User: The target is bacterial arsenate reductase.

Target sequence: MILLHNPRCSKSRQALAILEERGCDFQTRLYLEEPLSKSELQEILGFLSMEPSELVRKGEQAYKDGNLKSSTEEEILDAMLIEPKLIERPILVVSGKAVVGRPPENVLELIS

Starting binder: QSEALREFEALARRILAELRRRHPGARIRYVFEVRDGIARFIVALIEPDGRSRILILRPKVPSGRDVEGFFTDRARAQ

Predicted complex (target, then binder):
């Protein structure tokens, strides 16, 4: 069980608190400091059943500056790998499943 | 490998060197990949304050013209 966590994000902190309150044994991945490999991100997208364009944070200046709305899915994937701020968060990953914690309570789907 | 691939690799190296000169405090991460004769070069320029920009380059034939245009128009919005 791994939580992809951004401590500066309120939704990410709330998801962390839910896991702690439930006594879950989990690892926290600070993905902004330890970026995901391509294979890791592709695997997570597969668990989420999402294309890169569905996971990318469209409000980021980097999304706008890179004109990512006109980019291919593979280009958006690569952009998320080299600039992890583009990745929507938090994400809980458990045994071949994943969920975006928006709202944070969505993490309960994987821990019951 | 083709001569076009070697020219594109040389262009990518020049772009990275120029970005390092223009933005000495910034981190630079990139993807460079050629598949089926189509080159991809994607650069993230990450400033010390956390601001970042994504630059996507898709030249049909790498050239010095692309490098010059890149540094005047794309390296930083001004």
């Amino acid at each position: 069980m791994i939580l992809l966590h951004n401590p500066r994000c309120s939704k990410s902190r709330q998801a962390l608190a839910i896991l702690e309150e439930r006594g879950c044994d989990f690892q926290t991945r600070l993905y902004l400091e330890e970026p995901l490999s391509k294979s890791e991100l592709q695997e997570i997208l597969g668990f989420l059943s999402m294309e890169p364009s569905e996971l990318v944070r469209k409000g980021e200046q980097a999304y706008k500056d890179g004109n990512l709305k006109s980019s291919t899915e593979e280009e958006i994937l690569d952009a998320m790998l080299i600039e992890p701020k583009l990745i929507e968060r938090p994400i809980l990953v458990v045994s071949g499943k994943a969920v975006v914690g928006r709202p944070p309570e969505n993490v309960l789907e994987l821990i019951s | 490998q083709s001569e076009a691939l070697r020219e594109f690799e040389a262009l990518a190296r020049r772009i990275l060197a120029e970005l390092r000169r223009r933005h000495p405090g910034a981190r630079i991460r990139y993807v460079f990949e050629v598949r089926d004769g189509i080159a991809r070069f994607i650069v993230a320029l990450i400033e010390p304050d956390g601001r970042s920009r994504i630059l996507i380059l898709r030249p049909k034939v790498p050239s010095g013209r692309d490098v010059e245009g890149f540094f005047t128009d794309r390296a930083r919005a001004q």

Every structure and binding outcome discussed here is computed rather than measured.

Is the binder variant I42→R/A44→L a gain, a loss or neutral for binding?

Reply: A large predicted loss. On binder strand 2, I42 rests against target E75, D78 and I82, and A44 also meets I82. The variant has no reliable docking position. Larger side chains may crowd this patch, though either mutation could be responsible.

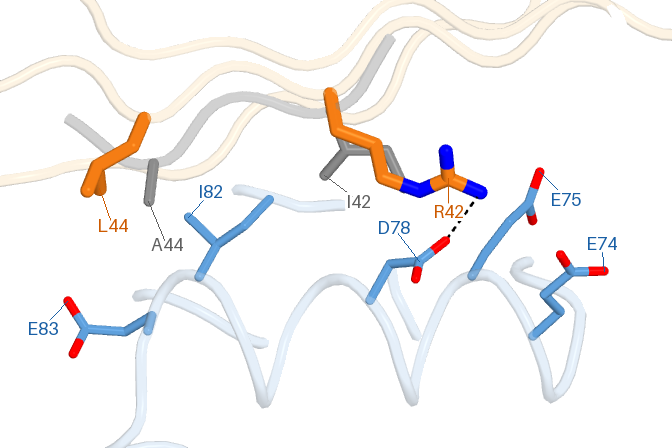
I42→R/A44→L, with old side chains gray, new ones orange, and target residues, including E75, D78 and I82, blue. Throughout, dashed lines are the polar contacts of just the one model drawn; the text goes by what most predictions agree on, which may be fewer bonds.

User: What affinity change is expected for R29→V/I56→L?

Reply: A predicted decrease. Binder R29, on strand 1, lies against target I82, hydrogen-bonds to its backbone and pairs with E83, while binder I56, on strand 3, touches target E75. The new pose is uncertain. Valine cannot supply arginine's polar interactions, but the leucine may also matter.

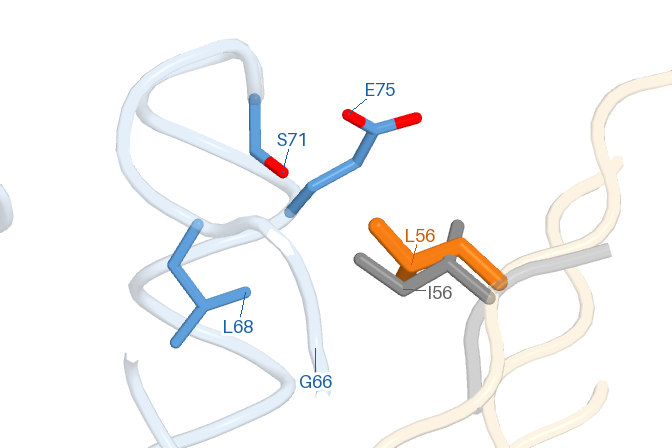
I56→L near target G66, L68, S71 and E75.

User: Could you say whether R40→K/I42→P is favourable for binding?

Reply: It is predicted to be strongly unfavourable. Binder R40, on strand 2, forms salt bridges with target E74 and D78, and the variant finds no convincing pose. Lysine keeps the charge, but proline removes a backbone hydrogen-bond donor and could distort the strand.

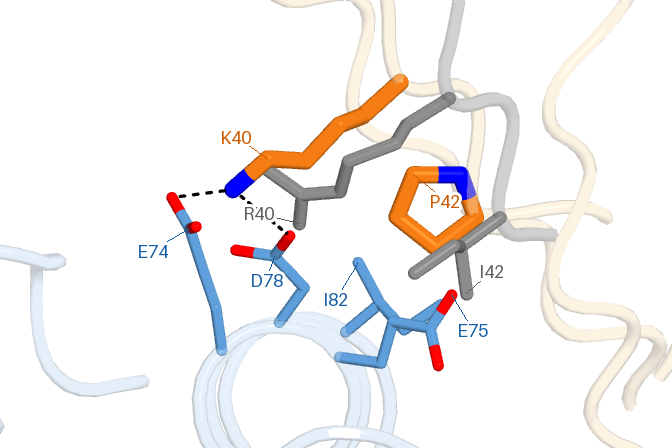
R40→K/I42→P near target E74, E75, D78 and I82.

User: Should E3→R go into affinity maturation?

Reply: Yes, it boosts predicted binding, and this variant becomes the template for further mutations. Position 3, in binder helix 1, makes no lasting target contact with either side chain. Elsewhere, binder I56 gains target L68, binder I54 loses target A62, and binder E33 no longer sits near the like-charged target D78. The benefit may be indirect, perhaps a better overall charge for an acidic site.

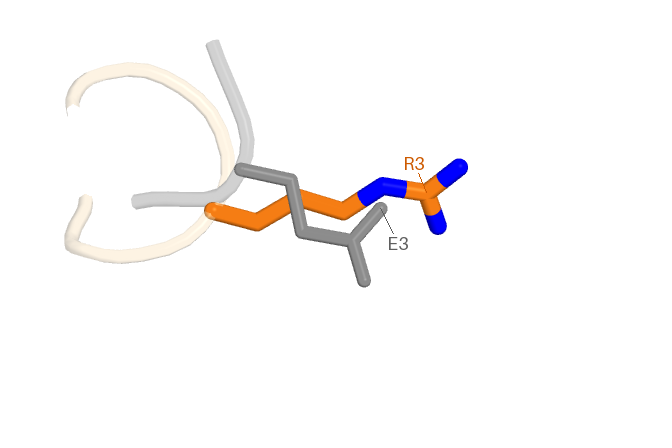
E3→R, with no target residue close enough to draw.

User: How would you label T72→I: gain, loss or neutral?

Reply: A predicted loss against the new template. Neither residue at this strand 4 position steadily touches the target. Binder E33 returns to the vicinity of target D78, but the contacts offer no clear explanation.

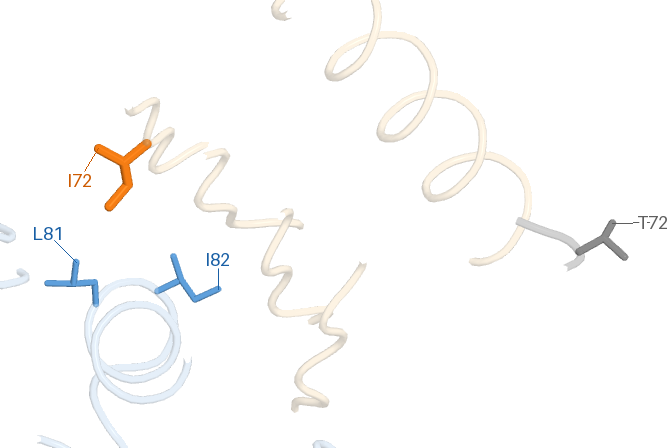
T72→I near target L81 and I82, with the old binder laid onto the new pose.

User: What should happen to affinity with G25→R/E68→S/G69→M?

Reply: It is expected to fall. Binder position 25 lies in a loop and positions 68 and 69 on strand 4, none engaging the target before or after. Binder E33 approaches target D78 and binder I54 regains target A62, leaving the cause unclear.

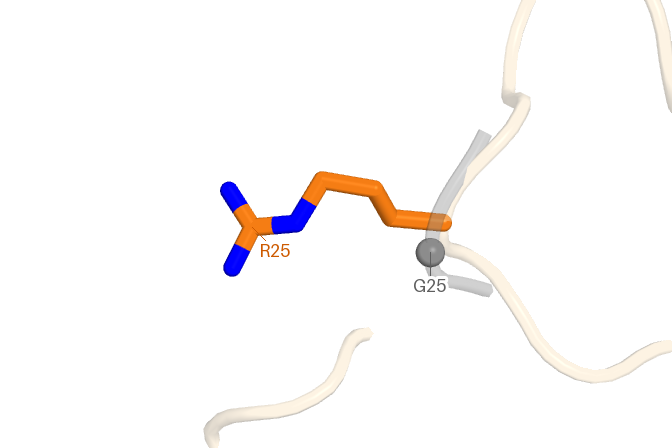
G25→R, with no target residue in drawing range.

User: Is I42→L/G64→E/G69→T a favourable change?

Reply: No, it is modelled as unfavourable. Binder L42 keeps target E75 and D78 but trades I82 for A79. Loop position 64 and position 69 remain without steady contacts. Binder I54 exchanges target L86 for A62, and binder E33 and R35 approach like charges, target D78 and K38. Isoleucine's shape may fit better at 42, although this variant does not isolate it.

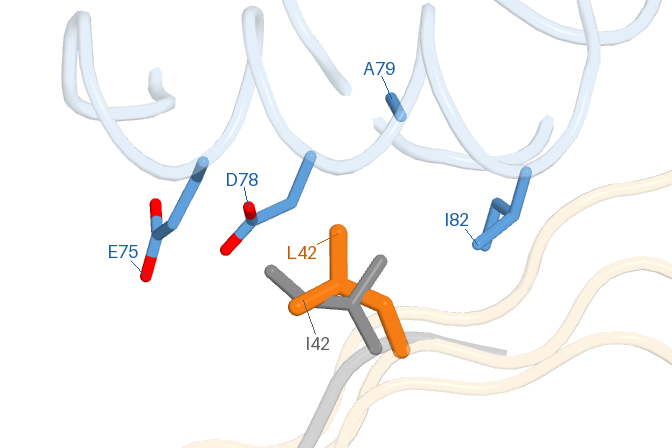
I42→L near target E75, D78, A79 and I82.

User: Does R40→N/I42→L/A44→G belong in the maturation round?

Reply: No, it severely undermines predicted binding. These strand 2 residues hold target E74, E75, D78 and I82 in the template, and no dependable complex emerges once they change. Losing a positive charge while reshaping the nonpolar patch is a plausible cause, and glycine may loosen the strand.

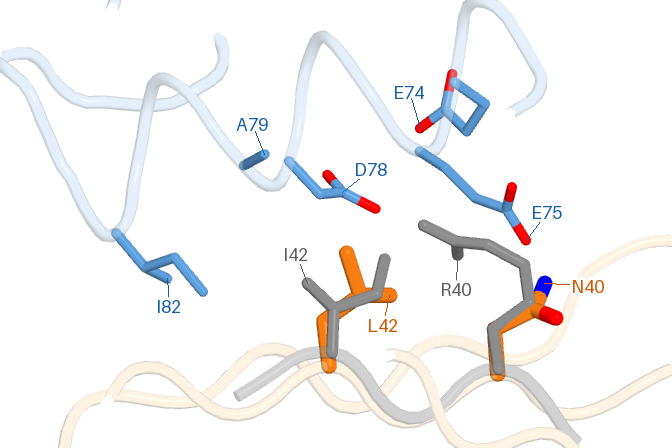
R40→N/I42→L near target E74, E75, D78, A79 and I82.

User: Gain, loss or neutral for V31→N/R40→T/R58→K?

Reply: A large computed loss. In the template, V31 on strand 1 leans on target D78, R40 pairs with target E74 and D78, and R58 on strand 3 pairs with target E75. The variant cannot be placed with confidence. Replacing both arginines may weaken the match to this acidic helix, and asparagine suits a strand less well than valine.

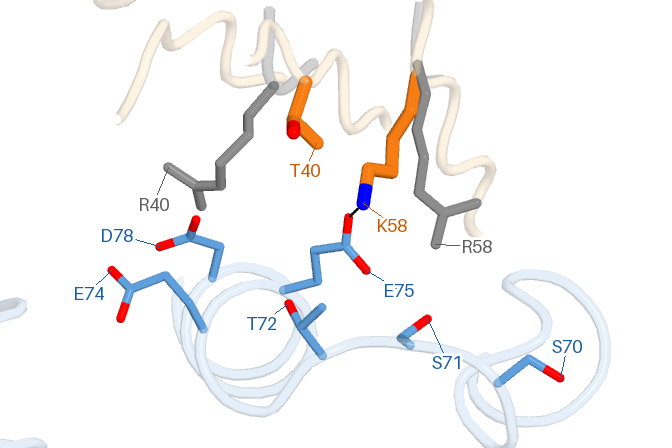
R40→T/R58→K near target S71, T72, E74, E75 and D78.

User: How is affinity expected to respond to S52→K/I56→H/Q78→N?

Reply: With a large predicted decrease. On strand 3, binder S52 hydrogen-bonds to target E83 and binder I56 contacts target L68 and E75, while the binder's terminal Q78 has no steady partner. The variant's pose is unresolved, so disruption of those strand 3 contacts is only an inference.

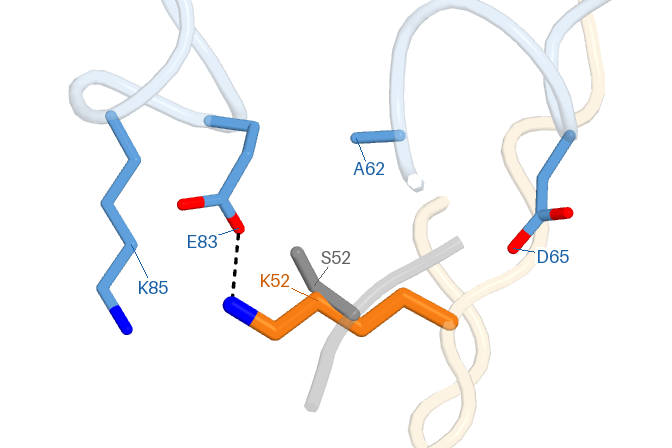
S52→K near target A62, D65, E83 and K85.

User: Would G69→M alone favour binding?

Reply: No, the prediction is strongly unfavourable. Binder G69 has no persistent target contact, yet the methionine variant lacks a trustworthy pose. The contacts explain neither this nor why the earlier variant containing G69→M suffers less.

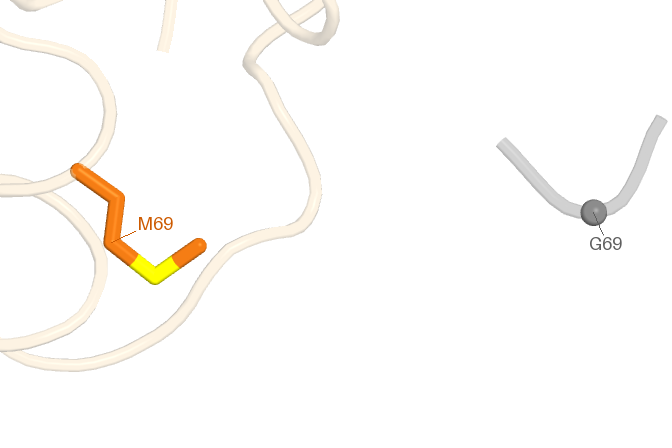
G69→M laid onto the earlier design's pose, with no target residue near enough to show.

User: Is E9→Q worth taking into maturation?

Reply: It is optional, as predicted binding is about the same. Neither glutamate nor glutamine at this helix 1 position engages the target, and the template stays as it is.

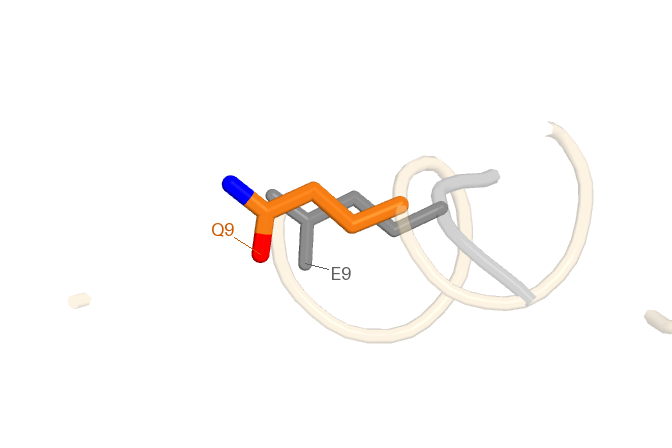
E9→Q, with no target residue close enough to draw.

User: Which label fits K60→A/G69→M: gain, loss or neutral?

Reply: Loss, according to the prediction. Binder position 60, on strand 3, and position 69 lack steady target contacts in both designs. Binder I54 loses target L86 and binder E33 nears target D78, suggesting an indirect effect.

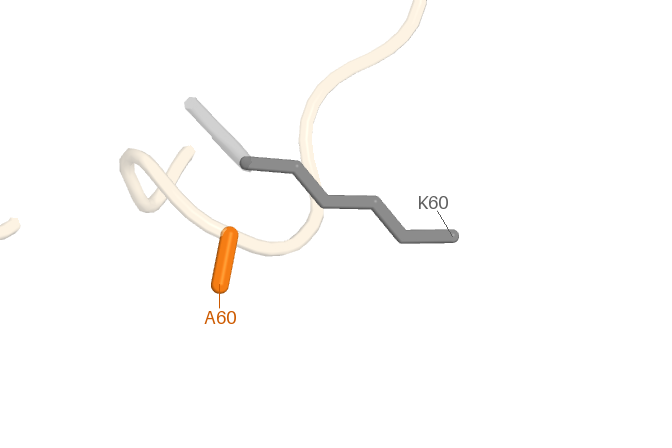
K60→A, with the old binder laid onto the new pose and no target residue in range.

User: What is the expected affinity change for E9→Q/P59→Q?

Reply: A predicted increase, making this the template. Neither position contacts the target steadily, before or after, but binder R40 switches its salt bridges from target E74 and D78 to E75. Since E9→Q alone is neutral, P59→Q probably matters, alone or in combination, perhaps because removing proline regularises strand 3. Binder E33 also nears target D78 again, so that repulsion alone does not decide outcomes.

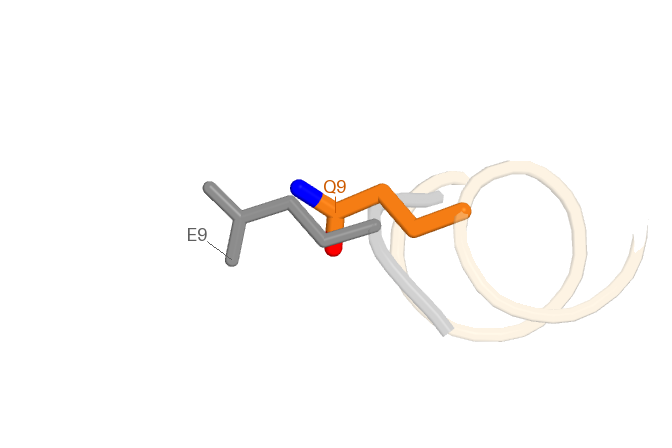
E9→Q in the double variant, with no target residue near enough to show.

User: Could you say whether G50→A/R51→K/F70→N is favourable?

Reply: It is computed to be unfavourable. On strand 3, binder position 50 keeps its backbone hydrogen bond to target K85, and position 51 still has no steady partner. In the current template, F70 on strand 4 lies against target K38, L81 and I82, all of which asparagine gives up. Binder I54 also shifts from target I82 to A79, and binder E68 loses target K38. Reduced nonpolar cover around I82 is a plausible cause.

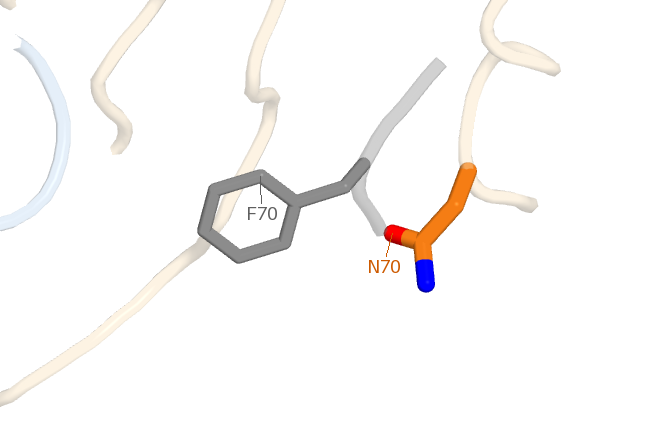
F70→N, with the old binder laid onto the new pose and no target residue drawn.

User: Should V67→S/E68→S enter the maturation round?

Reply: It is optional: modelled binding hardly changes, and the template is retained. Binder position 67, on strand 4, has no steady contact either way. Binder E68 forms a salt bridge with target K38 but sits near target E74 and D78, whereas serine only grazes K38. The lost attraction and relieved repulsion may cancel.

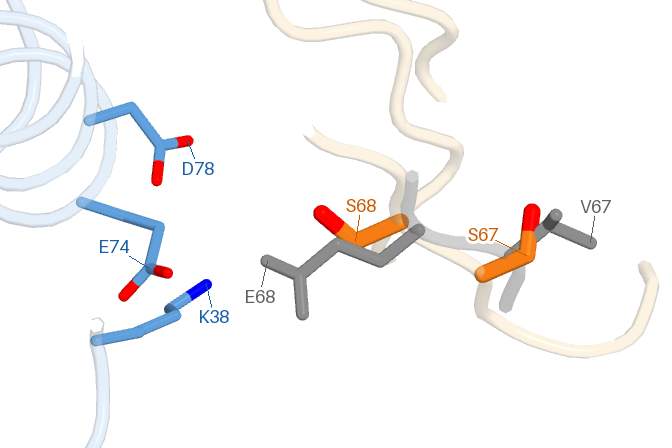
V67→S/E68→S near target K38, E74 and D78.

User: Is E33→S/E68→S/T72→D a gain, a loss or neutral?

Reply: A predicted gain, and it becomes the template. Binder E33, on strand 1, and E68 both sit near target E74 and D78, while the serines make no steady contact, nor does binder position 72 in either form. Relieving repulsion may outweigh losing E68's salt bridge to target K38 and binder F70's contacts with target K38 and L81. No single mutation can take the credit.

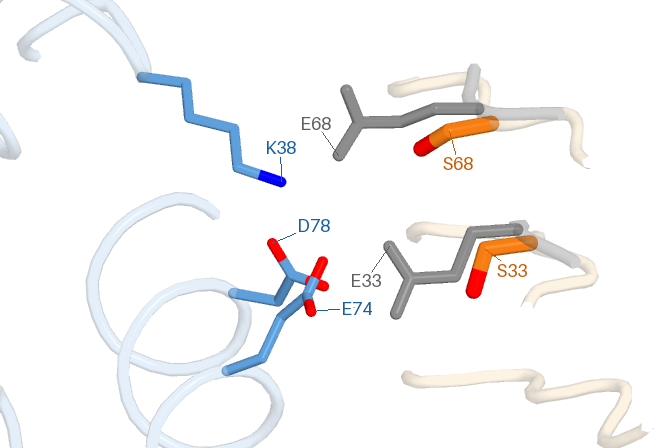
E33→S/E68→S near target K38, E74 and D78.

User: Which design is best overall, and what does this target want from a binder?

Reply: The best carries E3→R/E9→Q/E33→S/P59→Q/E68→S/T72→D. Its predicted binding is far better than the starting binder's, and its interface is modelled with confidence.

Final sequence: QSRALREFQALARRILAELRRRHPGARIRYVFSVRDGIARFIVALIEPDGRSRILILRQKVPSGRDVSGFFDDRARAQ

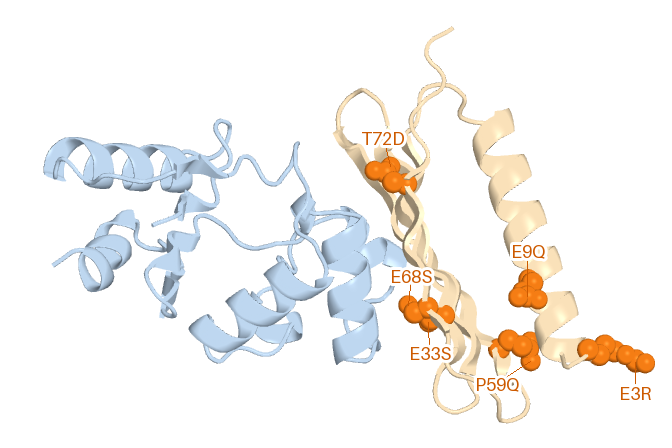
The final complex, with the target pale blue, the binder pale orange and side chains that differ from the start as orange spheres.

The predictions favour a sheet face that surrounds target I82 with nonpolar side chains: binder I42, I54, F70 and a small A44. Binder V31 rests on target D78, and I54 also reaches target A62 and L86 and shares a backbone hydrogen bond with target G66.

Around that patch, they favour arginines facing acids: binder R35 with target E74, R40 and R58 with target E75, and R53 with target D65. Hydrogen bonds link binder R29 to the backbone of target I82, binder S52 to target E83, and the binder's G50 backbone to target K85.

They also favour the design with small, neutral residues at binder positions 33 and 68, where glutamates face the target's acidic helix. Variants that alter I42, replace interface arginines or F70, or substitute G69 all fare worse, though mostly in combinations. The predicted gains come from keeping the central contacts while changing charge and, probably, strand geometry around them.